# Editing a minibinder against a VapC family toxin

The target was a VapC family toxin from a type II toxin-antitoxin system of Alphaproteobacteria.

Target sequence: MRRASNAEGVPAPLVLLDTNVIVAALAEAHEHHRPSLALFAAEPPLNMAVAAHCYAEAFTTLTRRGLSVPFQWPPGEAWAALESVASVTRLVGLSPAQSFEAVRDFSASGQIGARIYDHMIGRAASACGAKILVTWNIGHFPRLGDGLEARTPIEVLAA

Starting binder, 63 residues: SAEEQVKRKMSRVDVRLEFLKIALKNKFGLTKEEVKELEKILKPIREIIKAILKFIYSAKEKQ

Predicted starting complex, target first:
């Protein structure tokens, strides 16, 4: 696994990718495909991480029927695509204790359902020291801690 | 149709080839010039994959 650095050899800031960025990068028909894929070919290279549970979410999206992109990829093709992402990113994740604590803390928020996975992505980004959480759903991340900001792929590429 | 299925499969193949290029660049520290040489190597591989898919889907269409 290769770490990205700038011209002076200082490591590039770590960014963590939300599930929707991964799915967009893998599906040519996705409206956000090109800017999402462009992250992976950025110059200078980005230092990118993906949380382990995001692979499970991405697999679900790629193999089920979608609204604007039909998906329903064969399971083997979905995995091969996700393996491609894994080959060029850093795998991160929450420990068992951190995952359990995330559920407890989320219970106090009044939010329900799949929004817990957004909460877990934010916690994974903090835990791995990411400076940017890259997502198309900025509004899902209104309160990230100091030093961690949500940005779209377009905003990341423009910086 | 066989043509439509080949197009659909090739869109996924093209994305996977892009990731392969990036992975090799990262693993071996390839320069921009070396990446362009790699692209020249990958081009005929893409065409072989497309030809195989055309053969497969043409055979399935006759069944």
């Amino acid at each position: 696994m290769r770490r990205a650095s700038n011209a002076e050899g200082v490591p590039a800031p770590l960014v963590l990718l939300d599930t929707n960025v991964i799915v967009a990068a893998l599906a040519e028909a996705h409206e956000h495909h090109r800017p999402s894929l462009a992250l992976f070919a950025a110059e200078p290279p980005l230092n990118m991480a993906v949380a382990a549970h995001c692979y499970a979410e991405a697999f679900t999206t790629l193999t089920r029927r979608g609204l604007s992109v039909p998906f329903q990829w064969p399971p083997g093709e979905a995995w091969a695509a996700l393996e491609s992402v894994a080959s060029v990113t850093r795998l991160v994740g929450l420990s068992p204790a951190q995952s359990f604590e995330a559920v407890r803390d989320f219970s106090a928020s009044g939010q329900i359902g799949a929004r817990i996975y957004d909460h877990m992505i934010g916690r994974a980004a903090s835990a791995c020291g990411a400076k940017i959480l890259v997502t198309w759903n900025i509004g899902h991340f209104p309160r990230l801690g100091d030093g961690l900001e949500a940005r779209t792929p377009i905003e990341v590429l423009a910086a | 149709s066989a043509e439509e299925q080949v197009k659909r499969k090739m869109s996924r193949v093209d994305v996977r080839l892009e990731f392969l290029k990036i992975a090799l660049k990262n693993k071996f520290g390839l320069t921009k010039e070396e990446v362009k040489e790699l692209e020249k190597i990958l081009k005929p591989i893409r065409e072989i994959i497309k030809a195989i898919l055309k053969f497969i889907y043409s055979a399935k269409e006759k069944q």

Every structure and binding outcome here was predicted by computation, and none was measured.

## The first helix and the target's glutamates

The first mutant combined R12N and R16E in the binder's first helix. Arg12 had rested on target Trp73 and formed a salt bridge with target Glu77, while Arg16 only grazed target Ala80 and Ser84. The mutant was predicted to associate far less readily than the starting design, which remained the current lead. No reliable binding pose emerged, plausibly because the edits removed positive charge and added an acid near target Glu77.

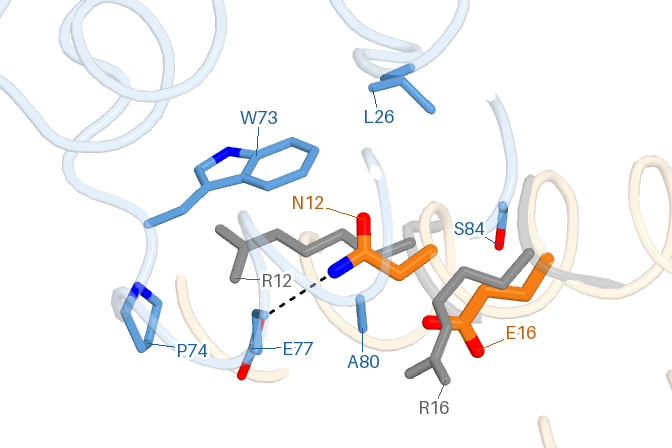
R12N and R16E near target Trp73, Glu77 and Ser84, with old side chains in gray, new ones in orange and target residues in blue. Only one of the repeated predictions is pictured each time, with dashes for its possible hydrogen bonds; a bond that most other predictions lack is treated as absent in the text.

Next came V15L, K25E, N26D and K32H. Val15 had touched target Leu26, Lys25 had paired with target Glu43, and Asn26 and Lys32 made only glancing contacts. Versus the current lead, this was predicted to be a far weaker binder, and it could not be placed with confidence. Extra negative charge near target Glu43 was a reasonable suspect, though no edit was isolated.

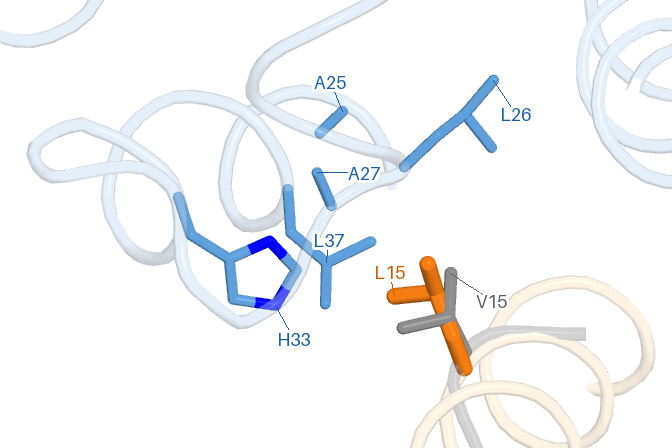
V15L laid onto the earlier design's pose, near target Leu26, His33 and Leu37.

Another mutant carried V15I, N26Q, K27E and A59L. Val15 had sat against target Leu26 and Asn26 had brushed target Arg2 and Val88, while Lys27 and Ala59 had no steady partner. The set made little difference to predicted binding and was not kept. Ile15 added target His33 and Gln26 settled against target Val88, but binder Ile22 lost target Ala41, so gains and losses may have cancelled.

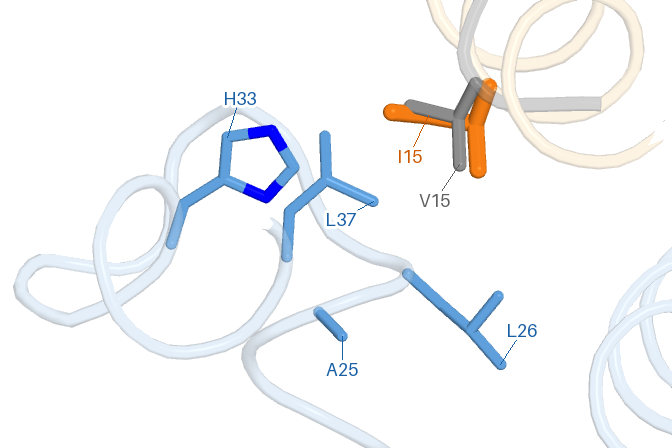
V15I beside target Leu26 and His33.

R12A, on its own, trimmed the side chain that had met target Trp73 and Glu77. Our model suggested that it hindered recognition of the target. Ala12 held neither partner, and a new hydrogen bond from binder Ser11 to target Glu28 did not compensate. Position 12 apparently needed more reach than a methyl group offered.

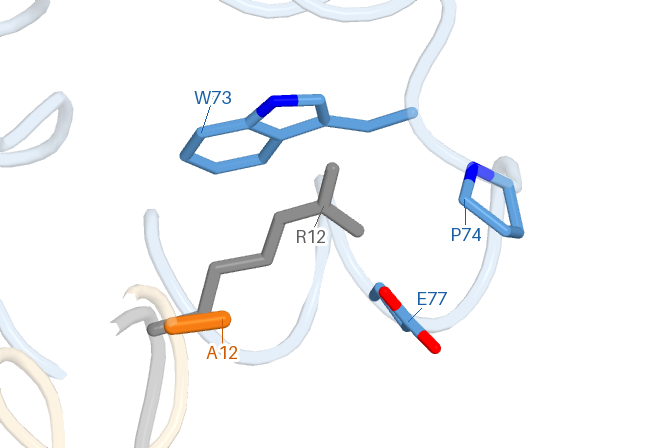
R12A opposite target Trp73, Pro74 and Glu77.

K9H, R12I, R16S and F19Y were made together. Lys9 and Arg12 had both paired with target Glu77, Arg16 lay near target Ser84, and Phe19 sat among target Leu26, Leu37, Phe40, Ser84, Val85 and Val88. The mutant was expected to associate far less readily than the current lead, and it had no dependable pose. Removing the salt bridges or pushing a hydroxyl into a largely nonpolar pocket could each have contributed.

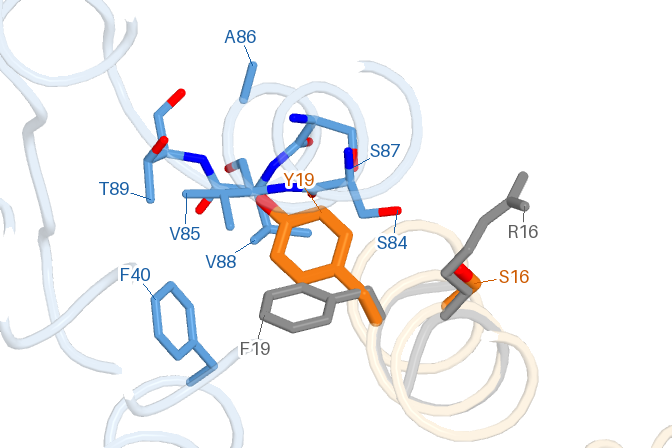
F19Y and R16S laid onto the earlier design's pose, near target Phe40, Ser84, Val85 and Val88.

The next set was K9I, R16E, K25M and N26R. Lys9 and Lys25 had bridged to target Glu77 and Glu43 respectively, whereas Arg16 and Asn26 hardly met the target. Against the current lead, this was modelled as the weaker binder. Glu16 hydrogen-bonded to target Ser84, and Arg26 lay against target Val88 and bonded to its backbone. Ile9 and Met25 found no steady partners, so the lost salt bridges may have outweighed those additions.

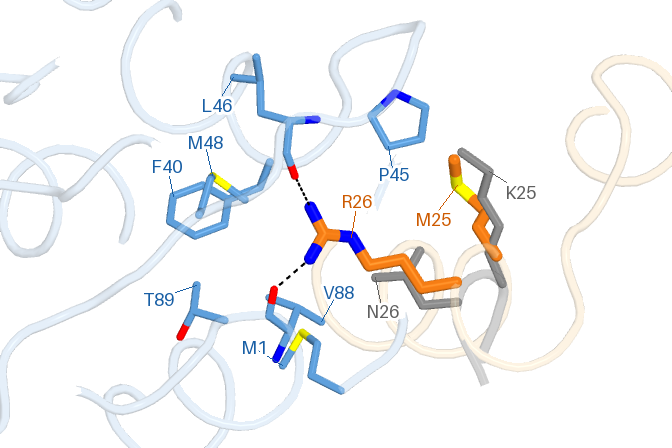
N26R and K25M near target Phe40, Pro45 and Val88.

## Along the helix, from target Trp73 past Leu37 to Glu43

R16S and E18I changed an arginine that had skimmed target Ala80 and Ser84 and a glutamate that had leaned on target Leu37. The pair was predicted to impair binding severely, leaving no trustworthy pose. The contacts did not explain this, since isoleucine would ordinarily be a reasonable neighbour for leucine.

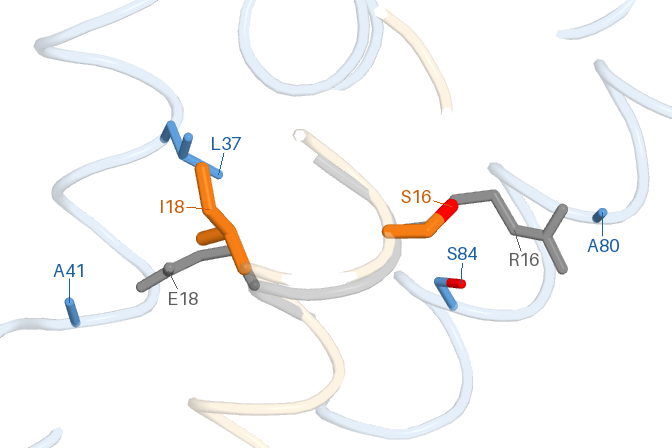
E18I and R16S with target Leu37, Ala41, Ala80 and Ser84.

R12K came with K32L. Arg12 had engaged target Trp73 and Glu77, and Lys32, on the binder's second helix, had just reached target Glu43. The model suggested essentially unchanged recognition, and the edits were not carried forward. Lys12 kept both of arginine's interactions, and Leu32 rested against target Glu43. Lysine's long hydrocarbon stem and positive tip seemed an adequate substitute at position 12.

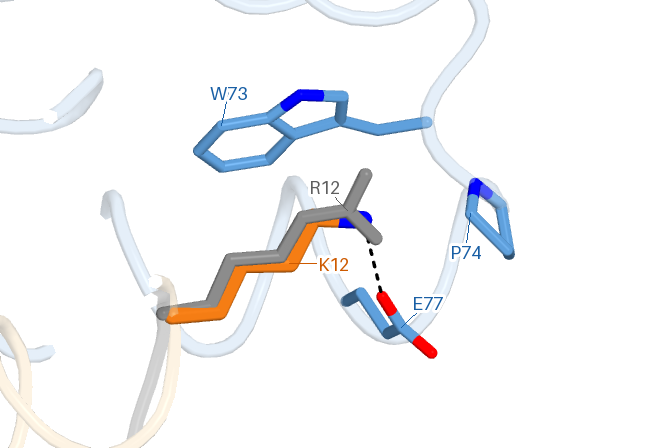
R12K next to target Trp73, Pro74 and Glu77.

R16V, A23S, K25H and N26W followed. Of the old residues, only Lys25 had a firm contact, its salt bridge to target Glu43; Ala23 lay at the edge of target Ser87 and Val88. This mutant was computed to associate less readily than the current lead. Trp26 met target Glu43 and Pro45, and binder Lys32 took over the salt bridge, while Val16 and Ser23 stayed marginal. His25 had no steady contact and binder Ile22 lost target Ala41, which may have cost more than was gained.

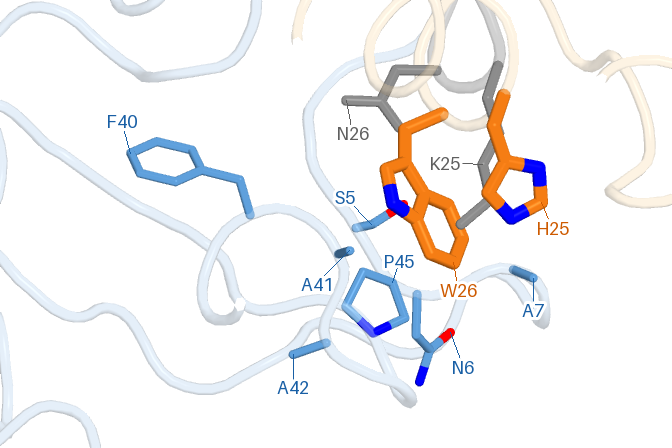
N26W and K25H near target Phe40, Ala41, Ala42 and Pro45.

S11Y, E18W, A23S and K25F placed aromatic rings along the first helix. Ser11 had touched target Glu28, Glu18 target Leu37 and Lys25 target Glu43, with Ala23 at the fringe. Versus the current lead, the predicted binding was far weaker. No convincing complex formed, perhaps because of crowding or the missing salt bridge.

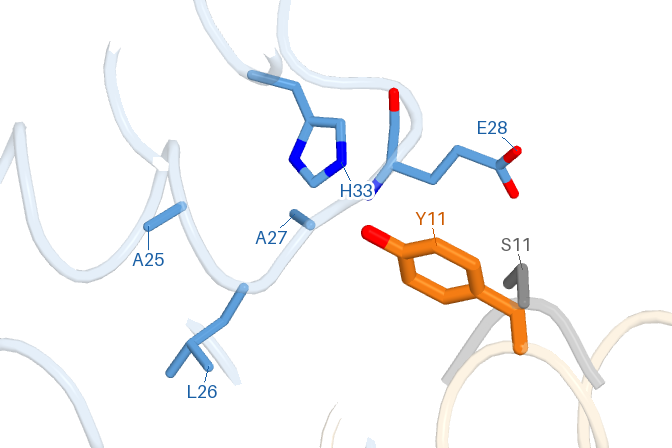
S11Y near target Leu26, Glu28 and His33.

R12F and E18F replaced the arginine on target Trp73 and Glu77 and the glutamate on target Leu37. The pair was predicted to improve binding, and this mutant became the current lead. Phe12 lay against target Trp73, Pro74 and Glu77, and Phe18 against target Leu37 and Phe40. Binder Arg8 gained a hydrogen bond to the backbone of target Gln72, while binder Ser11 eased away from target Glu28. Broader nonpolar contact probably more than repaid the lost salt bridge, although neither ring could be credited alone.

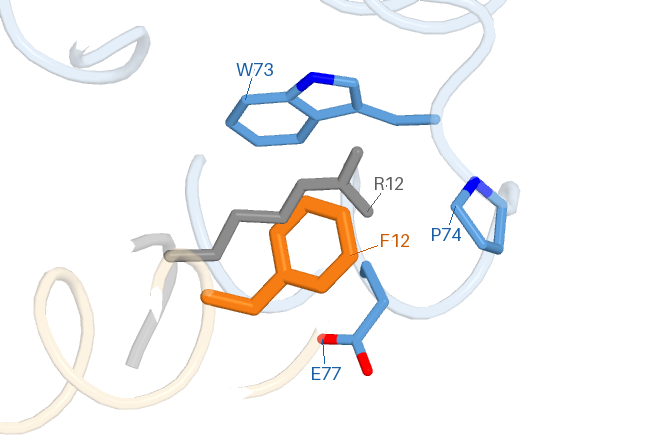
R12F with target Trp73, Pro74 and Glu77.

## The target's Gln72 loop and Phe40 pocket

On that background came R8E, S11K, A51P and K60E. Arg8 had bonded to the backbone of target Gln72, Ser11 had grazed target Glu28, and Ala51 and Lys60 had no steady target contact. Our model suggested poorer recognition. Glu8 lost the bond, Lys11 stayed peripheral, and binder Val15 slipped off target Leu26. Glutamate's inability to donate that hydrogen bond was one likely cause, and proline may also have disturbed the second helix.

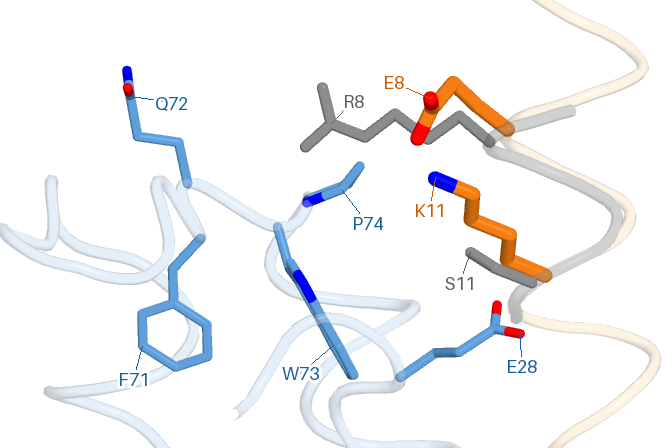
R8E and S11K near target Glu28, Gln72 and Trp73.

F19W was paired with K32E. Phe19 had occupied the pocket lined by target Leu26, Leu37, Phe40, Val85 and Val88, and Lys32 had lightly touched target Glu43. The mutant was predicted to associate much less readily than the current lead and found no reliable pose. The indole may have been too large for the pocket, though repulsion between binder Glu32 and target Glu43 was also possible.

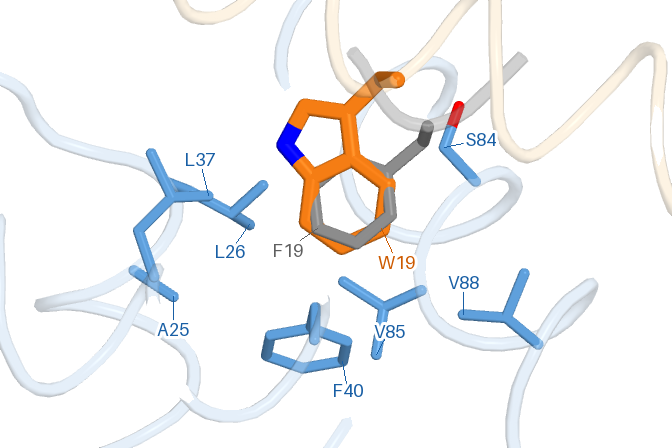
F19W among target Leu26, Leu37, Phe40, Val85 and Val88.

R8I, F12A, F18I and K32R came next. Arg8 had held target Gln72, Phe12 had covered target Trp73, Pro74 and Glu77, Phe18 had met target Leu37 and Phe40, and Lys32 sat near target Glu43. Compared with the current lead, this was expected to be a far weaker binder, and its placement was uncertain. Stripping several contacts at once probably left too little to hold the helix in place.

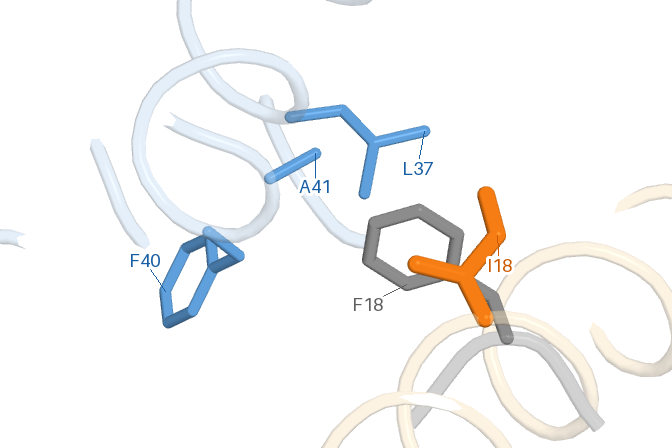
F18I beside target Leu37, Phe40 and Ala41.

F19M changed only the ring in the pocket around target Phe40. It impaired binding in the prediction. Met19 retained target Phe40 and Ser84 but lost target Leu26, Leu37, Val85 and Val88. Elsewhere, binder Arg8 lost target Gln72, Phe12 lost target Pro74, and Phe18 traded target Phe40 for Ala41. Binder Ser11 regained target Glu28, but the like-charged binder Asp14 also drew close to it. The slimmer, flexible methionine seemed to underfill the pocket and let the helix shift.

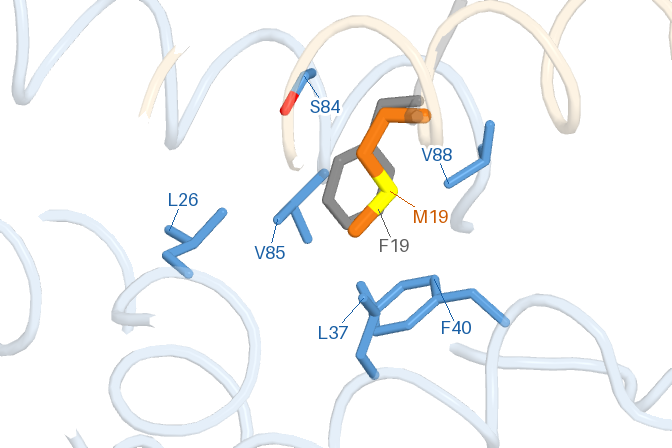
F19M among target Leu26, Leu37, Phe40, Ser84, Val85 and Val88.

## The target's Leu26 patch and Glu43 loop

V15I was then tried alone, where valine had touched only target Leu26. The model suggested enhanced recognition, and the mutant became the current lead. Ile15 kept that contact and also reached target Trp73 and Ala81, so its extra carbon probably filled a small nonpolar gap. In the earlier, neutral mutant, it had reached target His33 instead. The difference may have reflected the neighbouring Phe12 and Phe18, or the other edits in that earlier set.

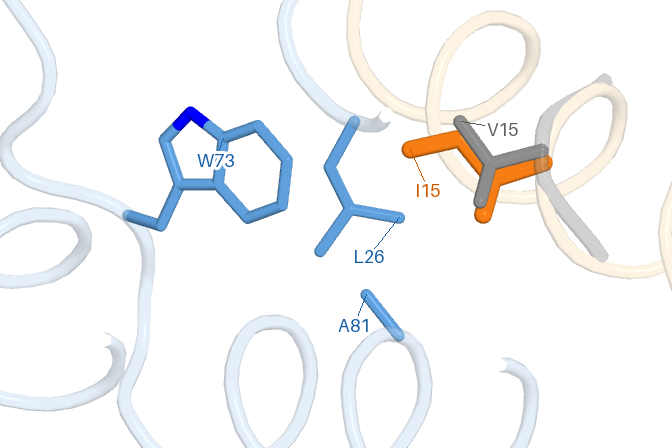
V15I with target Leu26, Trp73 and Ala81.

K7E, K25R, N26Q and K60E were made together. Lys25 had paired with target Glu43 and Asn26 had brushed target Val88, while Lys7 and Lys60 had no steady partners. The mutant was predicted to associate more readily than the current lead and replaced it. Arg25 exchanged the salt bridge for hydrogen bonds to the backbone of target Phe40, Ala41 and Ala42, and lay against target Ala41 and Pro45. Gln26 met target Met1 and Val88, and binder Phe18 added target Ala41. Arginine's branched, donor-rich tip plausibly suited the carbonyls exposed at the end of that target helix, but no edit was isolated.

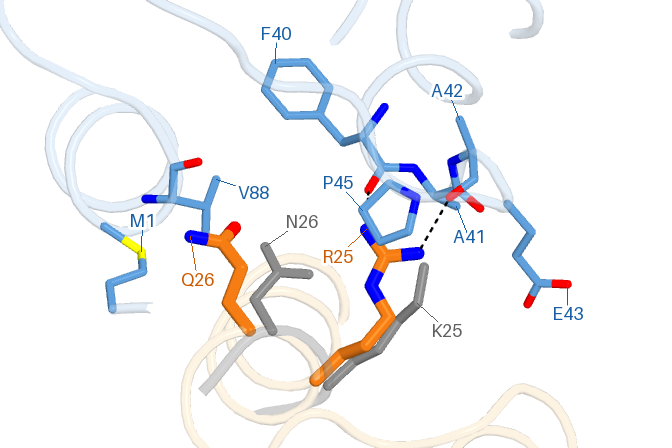
K25R and N26Q near target Met1, Phe40, Ala41, Ala42, Pro45 and Val88.

## The whole interface

That mutant was the best overall, carrying K7E, R12F, V15I, E18F, K25R, N26Q and K60E. It was predicted to bind far better than the starting design, with a confidently modelled interface.

Final binder: SAEEQVERKMSFVDIRLFFLKIALRQKFGLTKEEVKELEKILKPIREIIKAILKFIYSAEEKQ

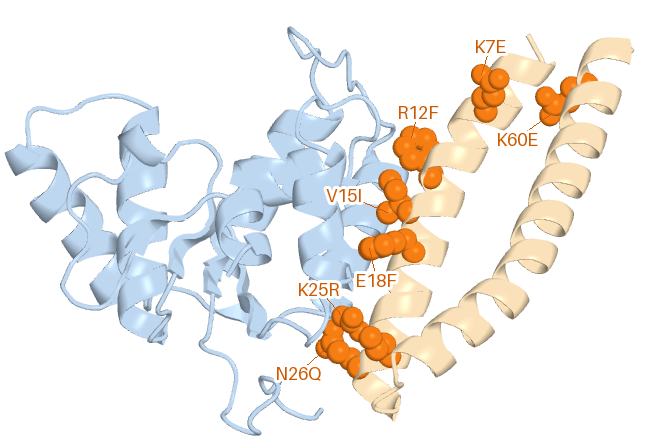
The whole final complex, with the target in pale blue, the binder in pale orange and side chains that differ from the start as orange spheres.

The predictions favored a nonpolar stripe along the binder's first helix. Phe19 filled the central pocket, with Ile22 nearby on target Phe40, Ala41 and Val88. Ile15 spanned target Leu26, Trp73 and Ala81, while Phe12 and Phe18, introduced together, covered the patches around target Trp73 and Leu37.

Around that stripe, they favored long polar side chains, mostly positive. In the final model, binder Arg8 and Arg25 donated hydrogen bonds to the target backbone, Lys9 and Arg16 paired with target Glu77, Lys32 paired with target Glu43, and Gln26 rested on target Val88.

The clearest things to avoid, each shown by a single edit, were alanine at binder position 12 and methionine at 19. Evidence from combined edits also weighed against larger rings at 19, isoleucine or tryptophan at 18, losing the positive side chain at 8, 9, 16 or 25, and placing acids near target Glu43 or Glu77.